# Design review: a nanobody against a Lacticaseibacillus DUF1659 protein

The target was a DUF1659 domain-containing protein from Lacticaseibacillus, possibly a single domain of it. The site comprised one face of a helix, a neighbouring strand and adjoining loops.

Target sequence: MSRNITSQTIVYTLTDPENEAFKQVRRMNNVDPDAKDEELLAIGQAFAKLYPNAALTSTVLQQQAAIVA

Starting nanobody sequence: QVQLVETGGGLVQAGGSLRLSCAASGSTFNILMMGWFRQAPGKEREFVATIVFAFGNIYYADSVKGRFTISRDNGKNMVYLQMHSLKPEDTAIYYCAAVQVNYDSGYENYLYWGQGTQVTVSS

Folding the sequences together gives this model.
């Protein structure tokens, strides 16, 4: 039996420790199953870099997979 | 080093359209995303739109959704901002931004800005 990944989505959350009202959620569909965690985190950090005081505070990978006999 | 050059700004009447372009040159390897920010006189620079290169995901500020479209040329480090239904409140200097990653030095991100292009929307 094996697990065949059929889709992959990543959800990044950005917050600003000096502005409690700031929260941005970035959902990225169709993530390459072969993408490395470091590459995915670099994209999340790039989102945070676009805002002057933002930090990447959550990175959640969501997968769907078929179990194949 | 990455250099960003914006073009396409100008004066337009309210309800009009403009298309901005941003070209990245220099050491453009591993640009992860490009986008647009704007700054009106006396205001903070604000986010407008971004596109993630790896998977083509697109994000907009609420104030421009349905009116602005970000796009890129496939395989090129060029992005566009198509602006429709322009309002006087859209008057600002529009800046292109790019985020580059260095995979060889612990995935460090570098942020670059262009010099900006003026968009003026008159009534």
């Amino acid at each position: 039996m094996s697990r065949n990944i059929t889709s992959q989505t990543i959800v990044y959350t950005l917050t600003d420790p000096e502005n409690e009202a700031f929260k941005q959620v970035r959902r990225m569909n169709n993530v390459d199953p072969d993408a490395k965690d470091e590459e995915l985190l670099a994209i999340g950090q790039a989102f945070a870099k676009l805002y002057p005081n933002a930090a990447l505070t959550s990175t959640v990978l969501q997968q769907q997979a078929a179990i194949v006999a | 080093q990455v250099q960003l050059v914006e073009t396409g700004g100008g004066l337009v009447q309210a309800g009009g359209s403009l298309r901005l372009s941003c070209a990245a040159s220099g050491s453009t390897f591993n640009i992860l995303m490009m986008g647009w920010f704007r700054q009106a006189p006396g205001k903070e620079r604000e986010f407008v739109a971004t596109i993630v290169f790896a998977f083509g995901n697109i994000y907009y500020a609420d104030s421009v959704k349905g009116r602005f479209t970000i796009s890129r040329d496939n395989g090129k480090n060029m992005v566009y901002l198509q602006m429709h239904s322009l309002k006087p409140e859209d008057t600002a200097i529009y800046y292109c931004a790019a985020v580059q990653v260095n995979y060889d030095s612990g995935y460090e991100n570098y942020l670059y800005w262009g010099q900006g292009t003026q968009v003026t929307v008159s009534s």

Numbering is sequential along each chain and follows no antibody scheme. All structures and binding effects described here came from computation rather than measurement. Each round made substitutions in the reference, the best nanobody design up to that point.

## 1. L32N/Y59A

Leu32 in CDR1 rested on target Ala42 and Ile43. Tyr59 in CDR2 lay against target Arg26, Arg27 and Phe47 and hydrogen-bonded to the Arg27 backbone. For predicted binding, the pair was detrimental, and the starting design remained the reference. The variant had no reliable pose. Lost nonpolar contact at either position could have been responsible.

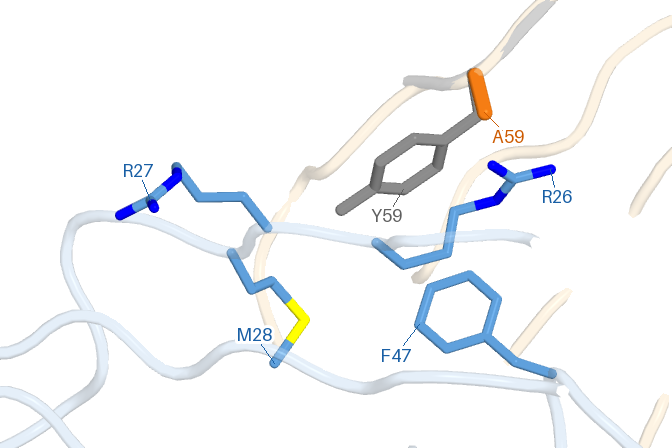
Y59A laid onto the earlier pose, with the old side chain gray, the new one orange and target Arg26, Arg27, Met28 and Phe47 blue. Dashes in these pictures mark polar contacts in a single prediction; some don't hold up in repeat predictions, and the text doesn't count them.

## 2. N57K/L111Y

Asn57 in CDR2 touched target Met28, and Leu111 in CDR3 touched target Lys49. Following these substitutions, predicted binding was reduced, and neither was kept. The complex could not be modelled with confidence, leaving no contacts to explain the loss.

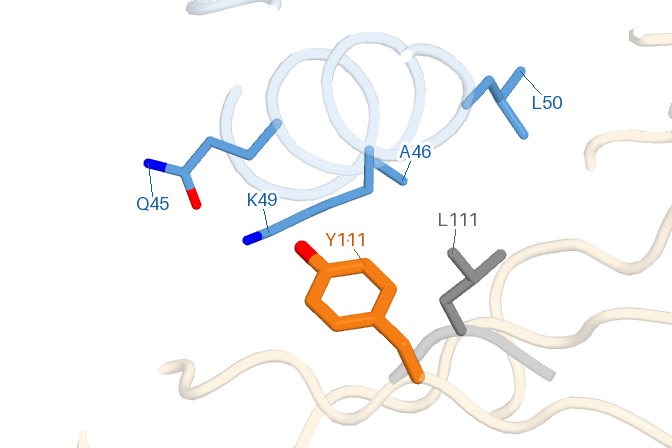
L111Y beside target Gln45, Ala46, Lys49 and Leu50.

## 3. L32S/L111F

Both leucines met the target helix, Leu32 at Ala42 and Ile43, and Leu111 at Lys49. The predicted call was reduced binding, so the reference stood. No dependable pose emerged. As in round 1, a polar residue at binder position 32 may have suited the nonpolar patch poorly, but neither round isolated it.

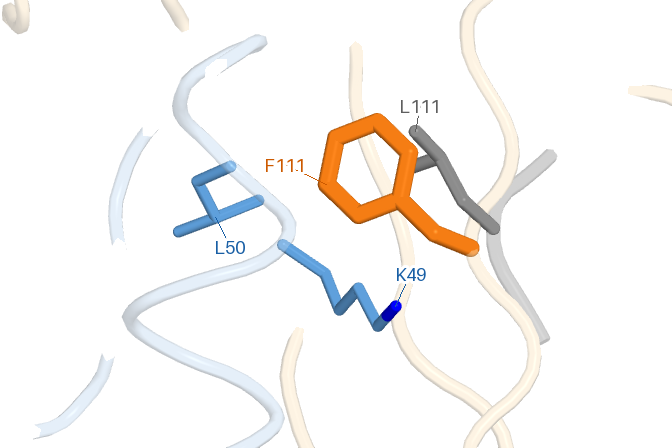
L111F beside target Lys49 and Leu50.

## 4. V99Y/L111Y

In CDR3, Val99 sat against target Ala46 and Leu50, and Leu111 against target Lys49. As far as modelled binding went, the pair was about neutral and was not adopted.

Tyr99 retained only target Ala46, while Tyr111 kept target Lys49 and hydrogen-bonded to the Ala46 backbone. Elsewhere, binder Phe47 gained target Leu50, binder Tyr103 gained target Glu38, and binder Tyr107 lost target Ala42. Gains and losses may have cancelled. That Tyr111 was tolerated here cast suspicion on Lys57 in round 2.

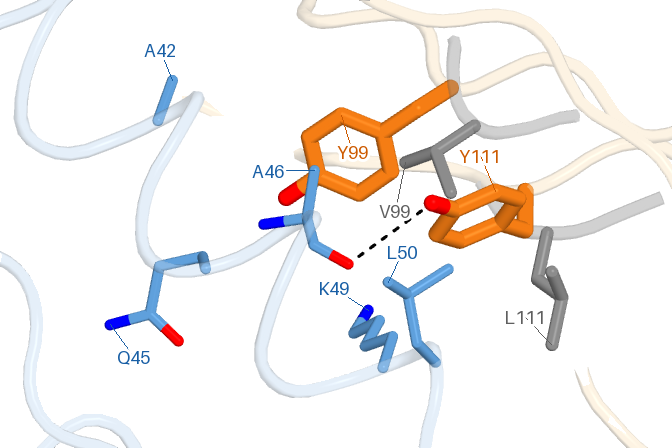
V99Y/L111Y along target Ala42, Gln45, Ala46, Lys49 and Leu50.

## 5. T50P/Y107R

Thr50 in CDR2 only grazed target Phe47 and Leu50, while Tyr107 in CDR3 covered target Glu38, Glu39 and Ala42. For binding to the target, the pair was computed to be detrimental and was dropped. Its placement was uncertain. Arginine might have complemented the glutamates, but losing the aromatic ring or straining the backbone with proline could have outweighed any attraction.

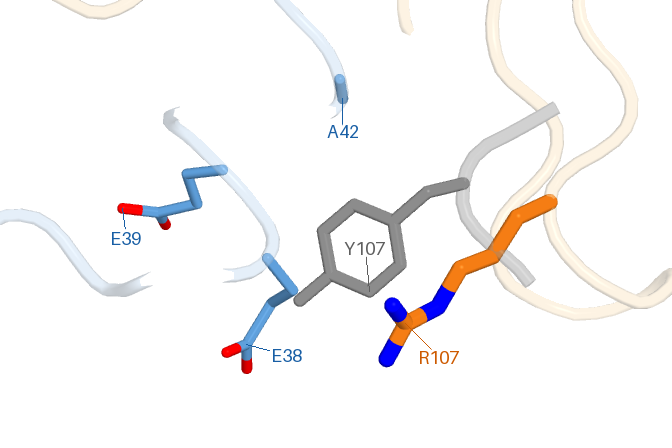
Y107R near target Glu38, Glu39 and Ala42.

## 6. N57V

Binder Asn57 lay against Met28 on the target strand. Following N57V, expected binding fell, and asparagine stayed. No trustworthy pose was found, but this loss belonged to a single substitution. Valine, nonpolar and branched close to the backbone, may have disturbed the shape of CDR2.

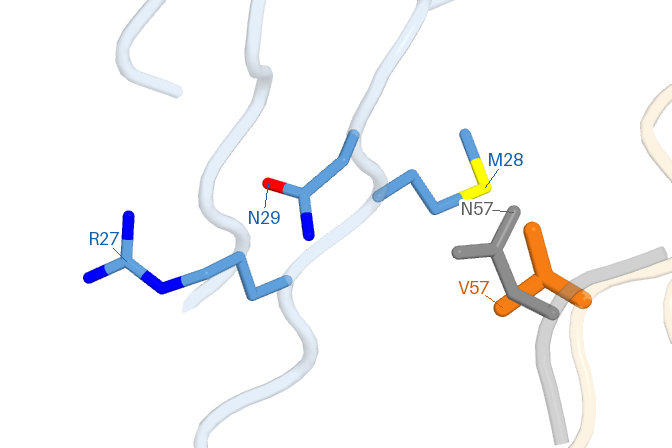
N57V beside target Arg27, Met28 and Asn29.

## 7. L32F/Y103F

Binder Leu32 contacted target Ala42 and Ile43, and Tyr103 in CDR3 brushed target Glu39. The prediction was weaker binding, and the reference was unchanged. The bound arrangement was unresolved. Phenylalanine may have been too bulky at position 32, although removal of the Tyr103 hydroxyl could also have mattered.

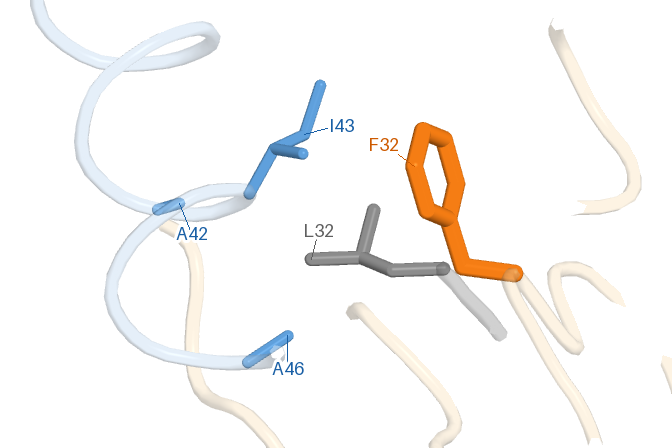
L32F facing target Ala42, Ile43 and Ala46.

## 8. V52L/N57H

In CDR2, Val52 touched target Met28 and Phe47, and Asn57 shared Met28. As far as binding the target went, the pair was predicted to be roughly neutral and was not carried forward.

Leu52 kept target Met28 and traded Phe47 for Ile43. His57 also kept Met28 and hydrogen-bonded to the target Asn29 backbone. Binder Asn109 gained a backbone hydrogen bond with target Lys49, while binder Phe55 lost target Asp32. The added hydrogen bonds brought no evident net benefit.

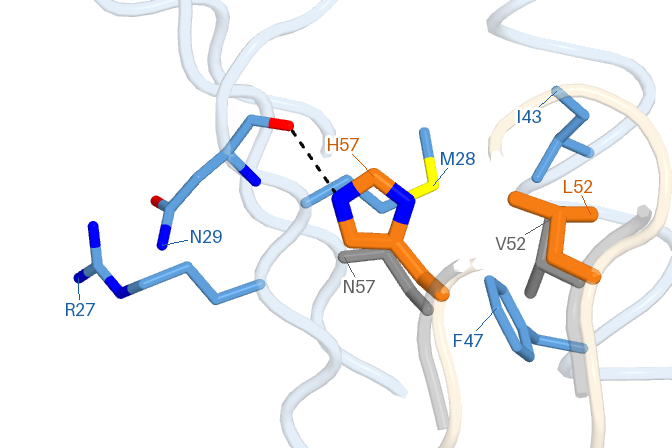
V52L/N57H among target Met28, Asn29, Ile43 and Phe47.

## 9. N57S/N109L

Binder Asn57 touched target Met28. Asn109 in CDR3 lay on target Gln45 and Ala46 and hydrogen-bonded to the Ala42 backbone. For predicted binding, the pair was beneficial, and the variant became the reference.

Ser57 still met target Met28. Leu109 gave up the hydrogen bond and settled against target Gln45 and Lys49, and binder Tyr107 lost target Ala42. Leucine plausibly suited the hydrocarbon stems of those long polar side chains, though its effect could not be separated from that of serine.

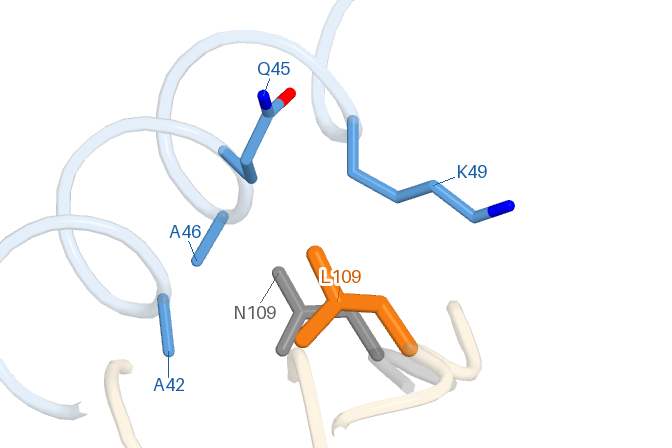
N109L beside target Ala42, Gln45, Ala46 and Lys49.

## 10. L32Q/Y59W

Binder Leu32 now rested on target Ala42 and Ala46, while Tyr59 still met target Arg26, Arg27 and Phe47. Following the substitutions, computed binding was greatly reduced, and both were discarded.

Gln32 scarcely reached target Ile43, which binder Phe55 now contacted. Trp59 kept the neighbours of tyrosine but lost its hydrogen bond to the target Arg27 backbone. That loss and the poorer cover of the helix probably both contributed.

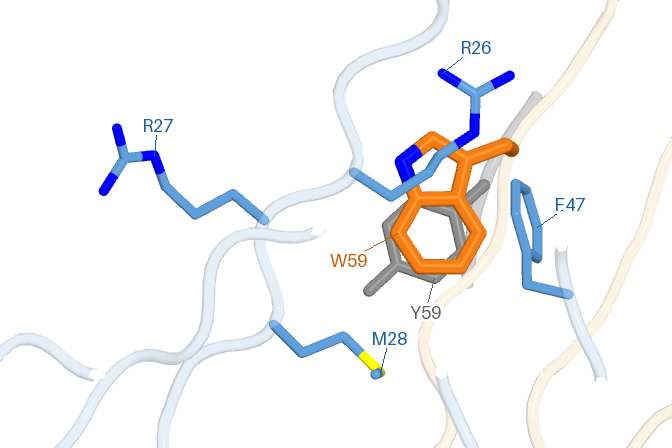
Y59W against target Arg26, Arg27, Met28 and Phe47.

## 11. F55Y

Phe55 in CDR2 sat among target Met28, Val31, Asp32 and Leu40. The predicted call was enhanced binding, and F55Y entered the reference.

Tyr55 kept target Met28, Val31 and Asp32, left Leu40 and reached Asn30 and Ile43. Binder Leu109 gained target Ala46, and binder Met33 lost target Leu50. The added hydroxyl likely suited the polar backbone of the target loop while the ring preserved nonpolar contact.

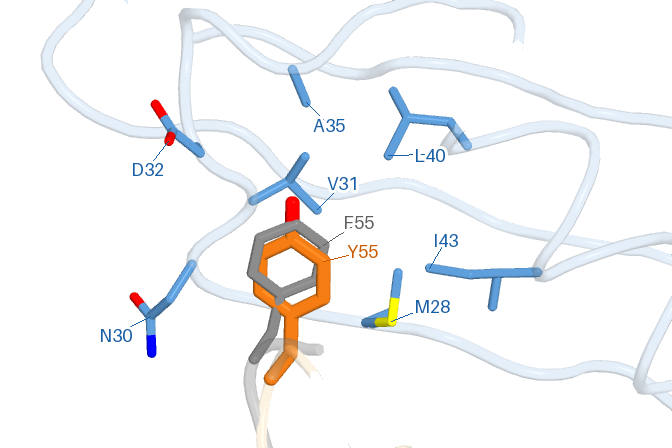
F55Y among target Met28, Asn30, Val31, Asp32, Leu40 and Ile43.

## 12. Y55F/S57N

Binder Tyr55 spanned target Met28, Asn30, Val31, Asp32 and Ile43, and Ser57 touched target Met28. As far as predicted binding went, restoring both starting residues was detrimental, so Tyr55 and Ser57 stayed.

Phe55 returned to its earlier contacts. Asn57 kept target Met28 and hydrogen-bonded to the Asn29 backbone, and binder Met33 regained target Leu50. These gains apparently did not repay the lost hydroxyl, consistent with round 11.

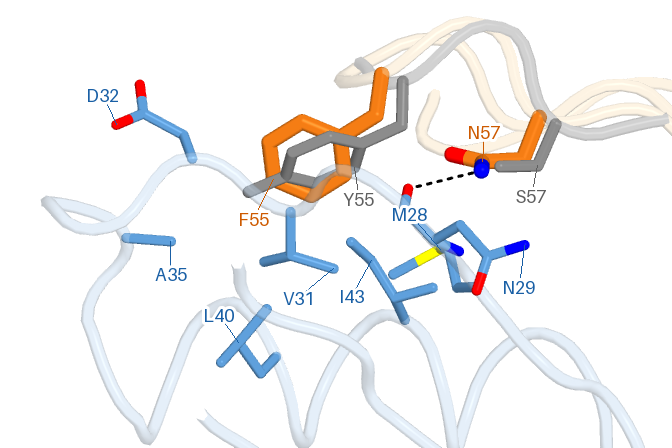
Y55F/S57N near target Met28, Asn29, Val31, Asp32 and Leu40.

## 13. M33V/V99W

Met33 in CDR1 contacted target Ala46 and Phe47, and binder Val99 contacted target Ala46 and Leu50. For modelled binding, the pair was strongly detrimental and was rejected. No credible pose remained. Tryptophan may have crowded the helix, though tyrosine had been tolerated there in round 4, or valine may have been too short at position 33.

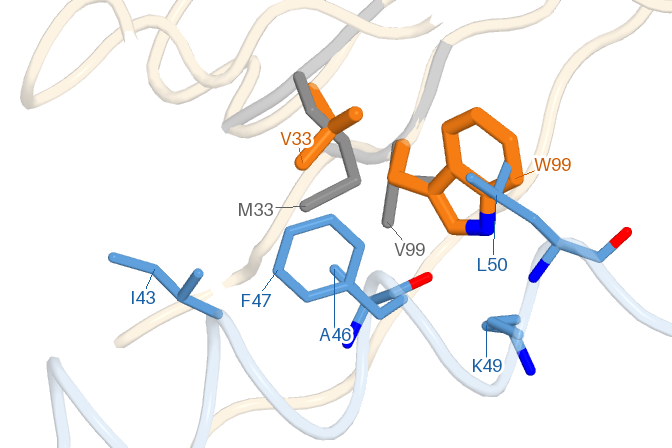
M33V/V99W laid onto the earlier pose, beside target Ile43, Ala46, Phe47 and Leu50.

## 14. M33I/Q100T

Binder Met33 lay on target Ala46 and Phe47, whereas Gln100 in CDR3 made no consistent target contact. Following the substitutions, predicted binding was enhanced, and both joined the reference.

Ile33 kept the same partners, and Thr100 likewise had no lasting contact. Binder Leu32 gained target Ile43 and Ala46, and framework Phe47 gained target Arg26. The less flexible isoleucine may have seated CDR1 better, but an indirect effect of Thr100 could not be excluded.

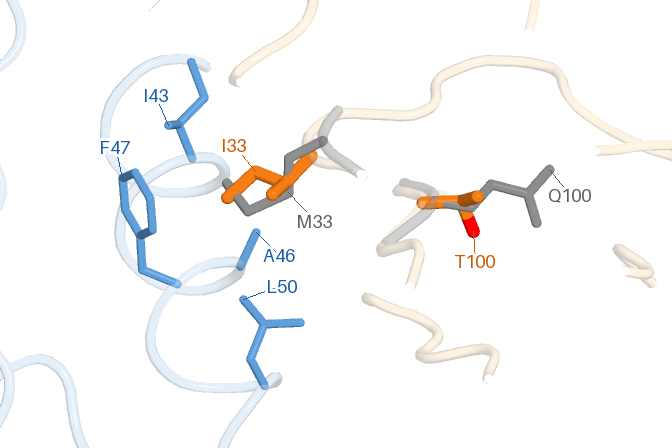
M33I/Q100T with target Ile43, Ala46, Phe47 and Leu50.

## 15. Y59L/L111M

Binder Tyr59 bridged target Arg26, Arg27 and Phe47, and Leu111 touched target Lys49. The predicted call was much weaker binding, and the reference held.

Leu59 retained only target Arg26 and lost the backbone hydrogen bond, while Met111 added target Leu50. Binder Phe37, Phe47 and Tyr55 lost target Tyr51, Arg26 and Asn30, respectively. Removing tyrosine seemed the likelier cause of this wider loosening.

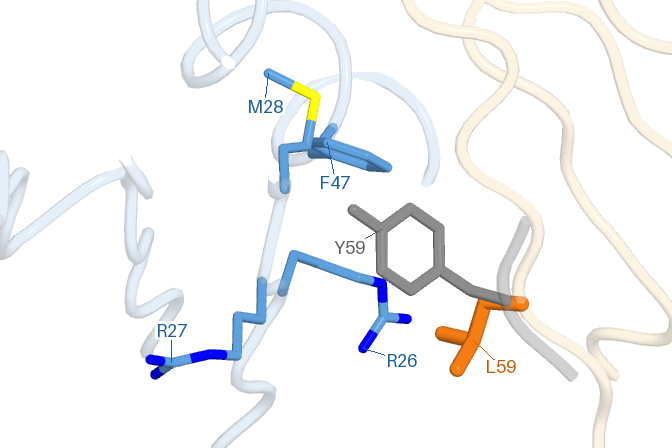
Y59L beside target Arg26, Arg27, Met28 and Phe47.

## 16. T50R/Y59N

Binder Thr50 lightly touched target Phe47 and Leu50, and Tyr59 engaged target Arg26, Arg27 and Phe47. As far as computed binding went, the pair was strongly detrimental and was not kept.

Arg50 reached target Phe47 and Arg26, bringing like charges together, and Asn59 only skimmed Arg26. Binder Phe37, Phe47 and Tyr55 lost the same contacts as in round 15. This suggested Tyr59 removal as the common cause, perhaps compounded here by repulsion.

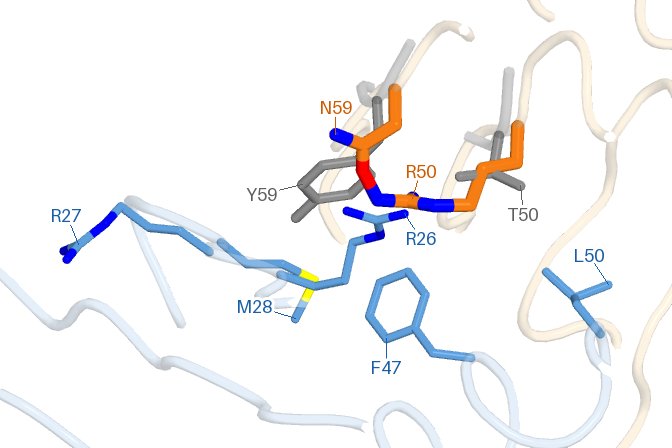
T50R/Y59N near target Arg26, Arg27, Phe47 and Leu50.

## The final design and what the predictions favored

The best design came from round 14 and carried M33I/F55Y/N57S/Q100T/N109L. Its predicted binding was far better than that of the start, and its interface was modelled with confidence.

Final sequence: QVQLVETGGGLVQAGGSLRLSCAASGSTFNILIMGWFRQAPGKEREFVATIVFAYGSIYYADSVKGRFTISRDNGKNMVYLQMHSLKPEDTAIYYCAAVTVNYDSGYELYLYWGQGTQVTVSS

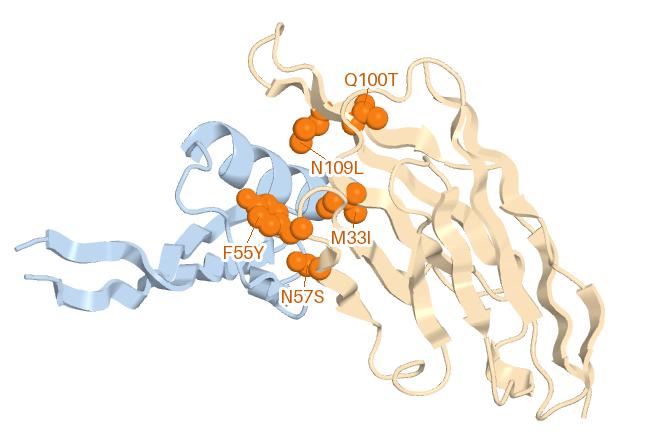
The final complex, with the target pale blue, the binder pale orange and side chains differing from the start as orange spheres.

Along the target strand and loop, the predictions favored tyrosines in CDR2 that combined ring contact with a backbone hydrogen bond: Tyr59 to target Arg27 and, in the final model, Tyr55 to target Asp32. F55Y was the only gain isolated to one substitution. Binder Val52 and a small polar Ser57 helped cover target Met28.

Along the helix, they favored medium-sized aliphatic side chains. Binder Leu32, Ile33 and Val99 covered target Ala42, Ile43, Ala46, Phe47 and Leu50, while binder Leu109 and Leu111 met target Lys49. At the ends, binder Tyr107 lay on target Glu38 and Glu39, and binder Phe37 on target Leu50 and Tyr51.

The predictions disfavored valine at binder position 57. On the less direct evidence of paired substitutions, they also argued against replacing binder Tyr59 or Leu32, introducing Lys57, Pro50, Trp99 or Arg107, and placing a positive charge beside target Arg26.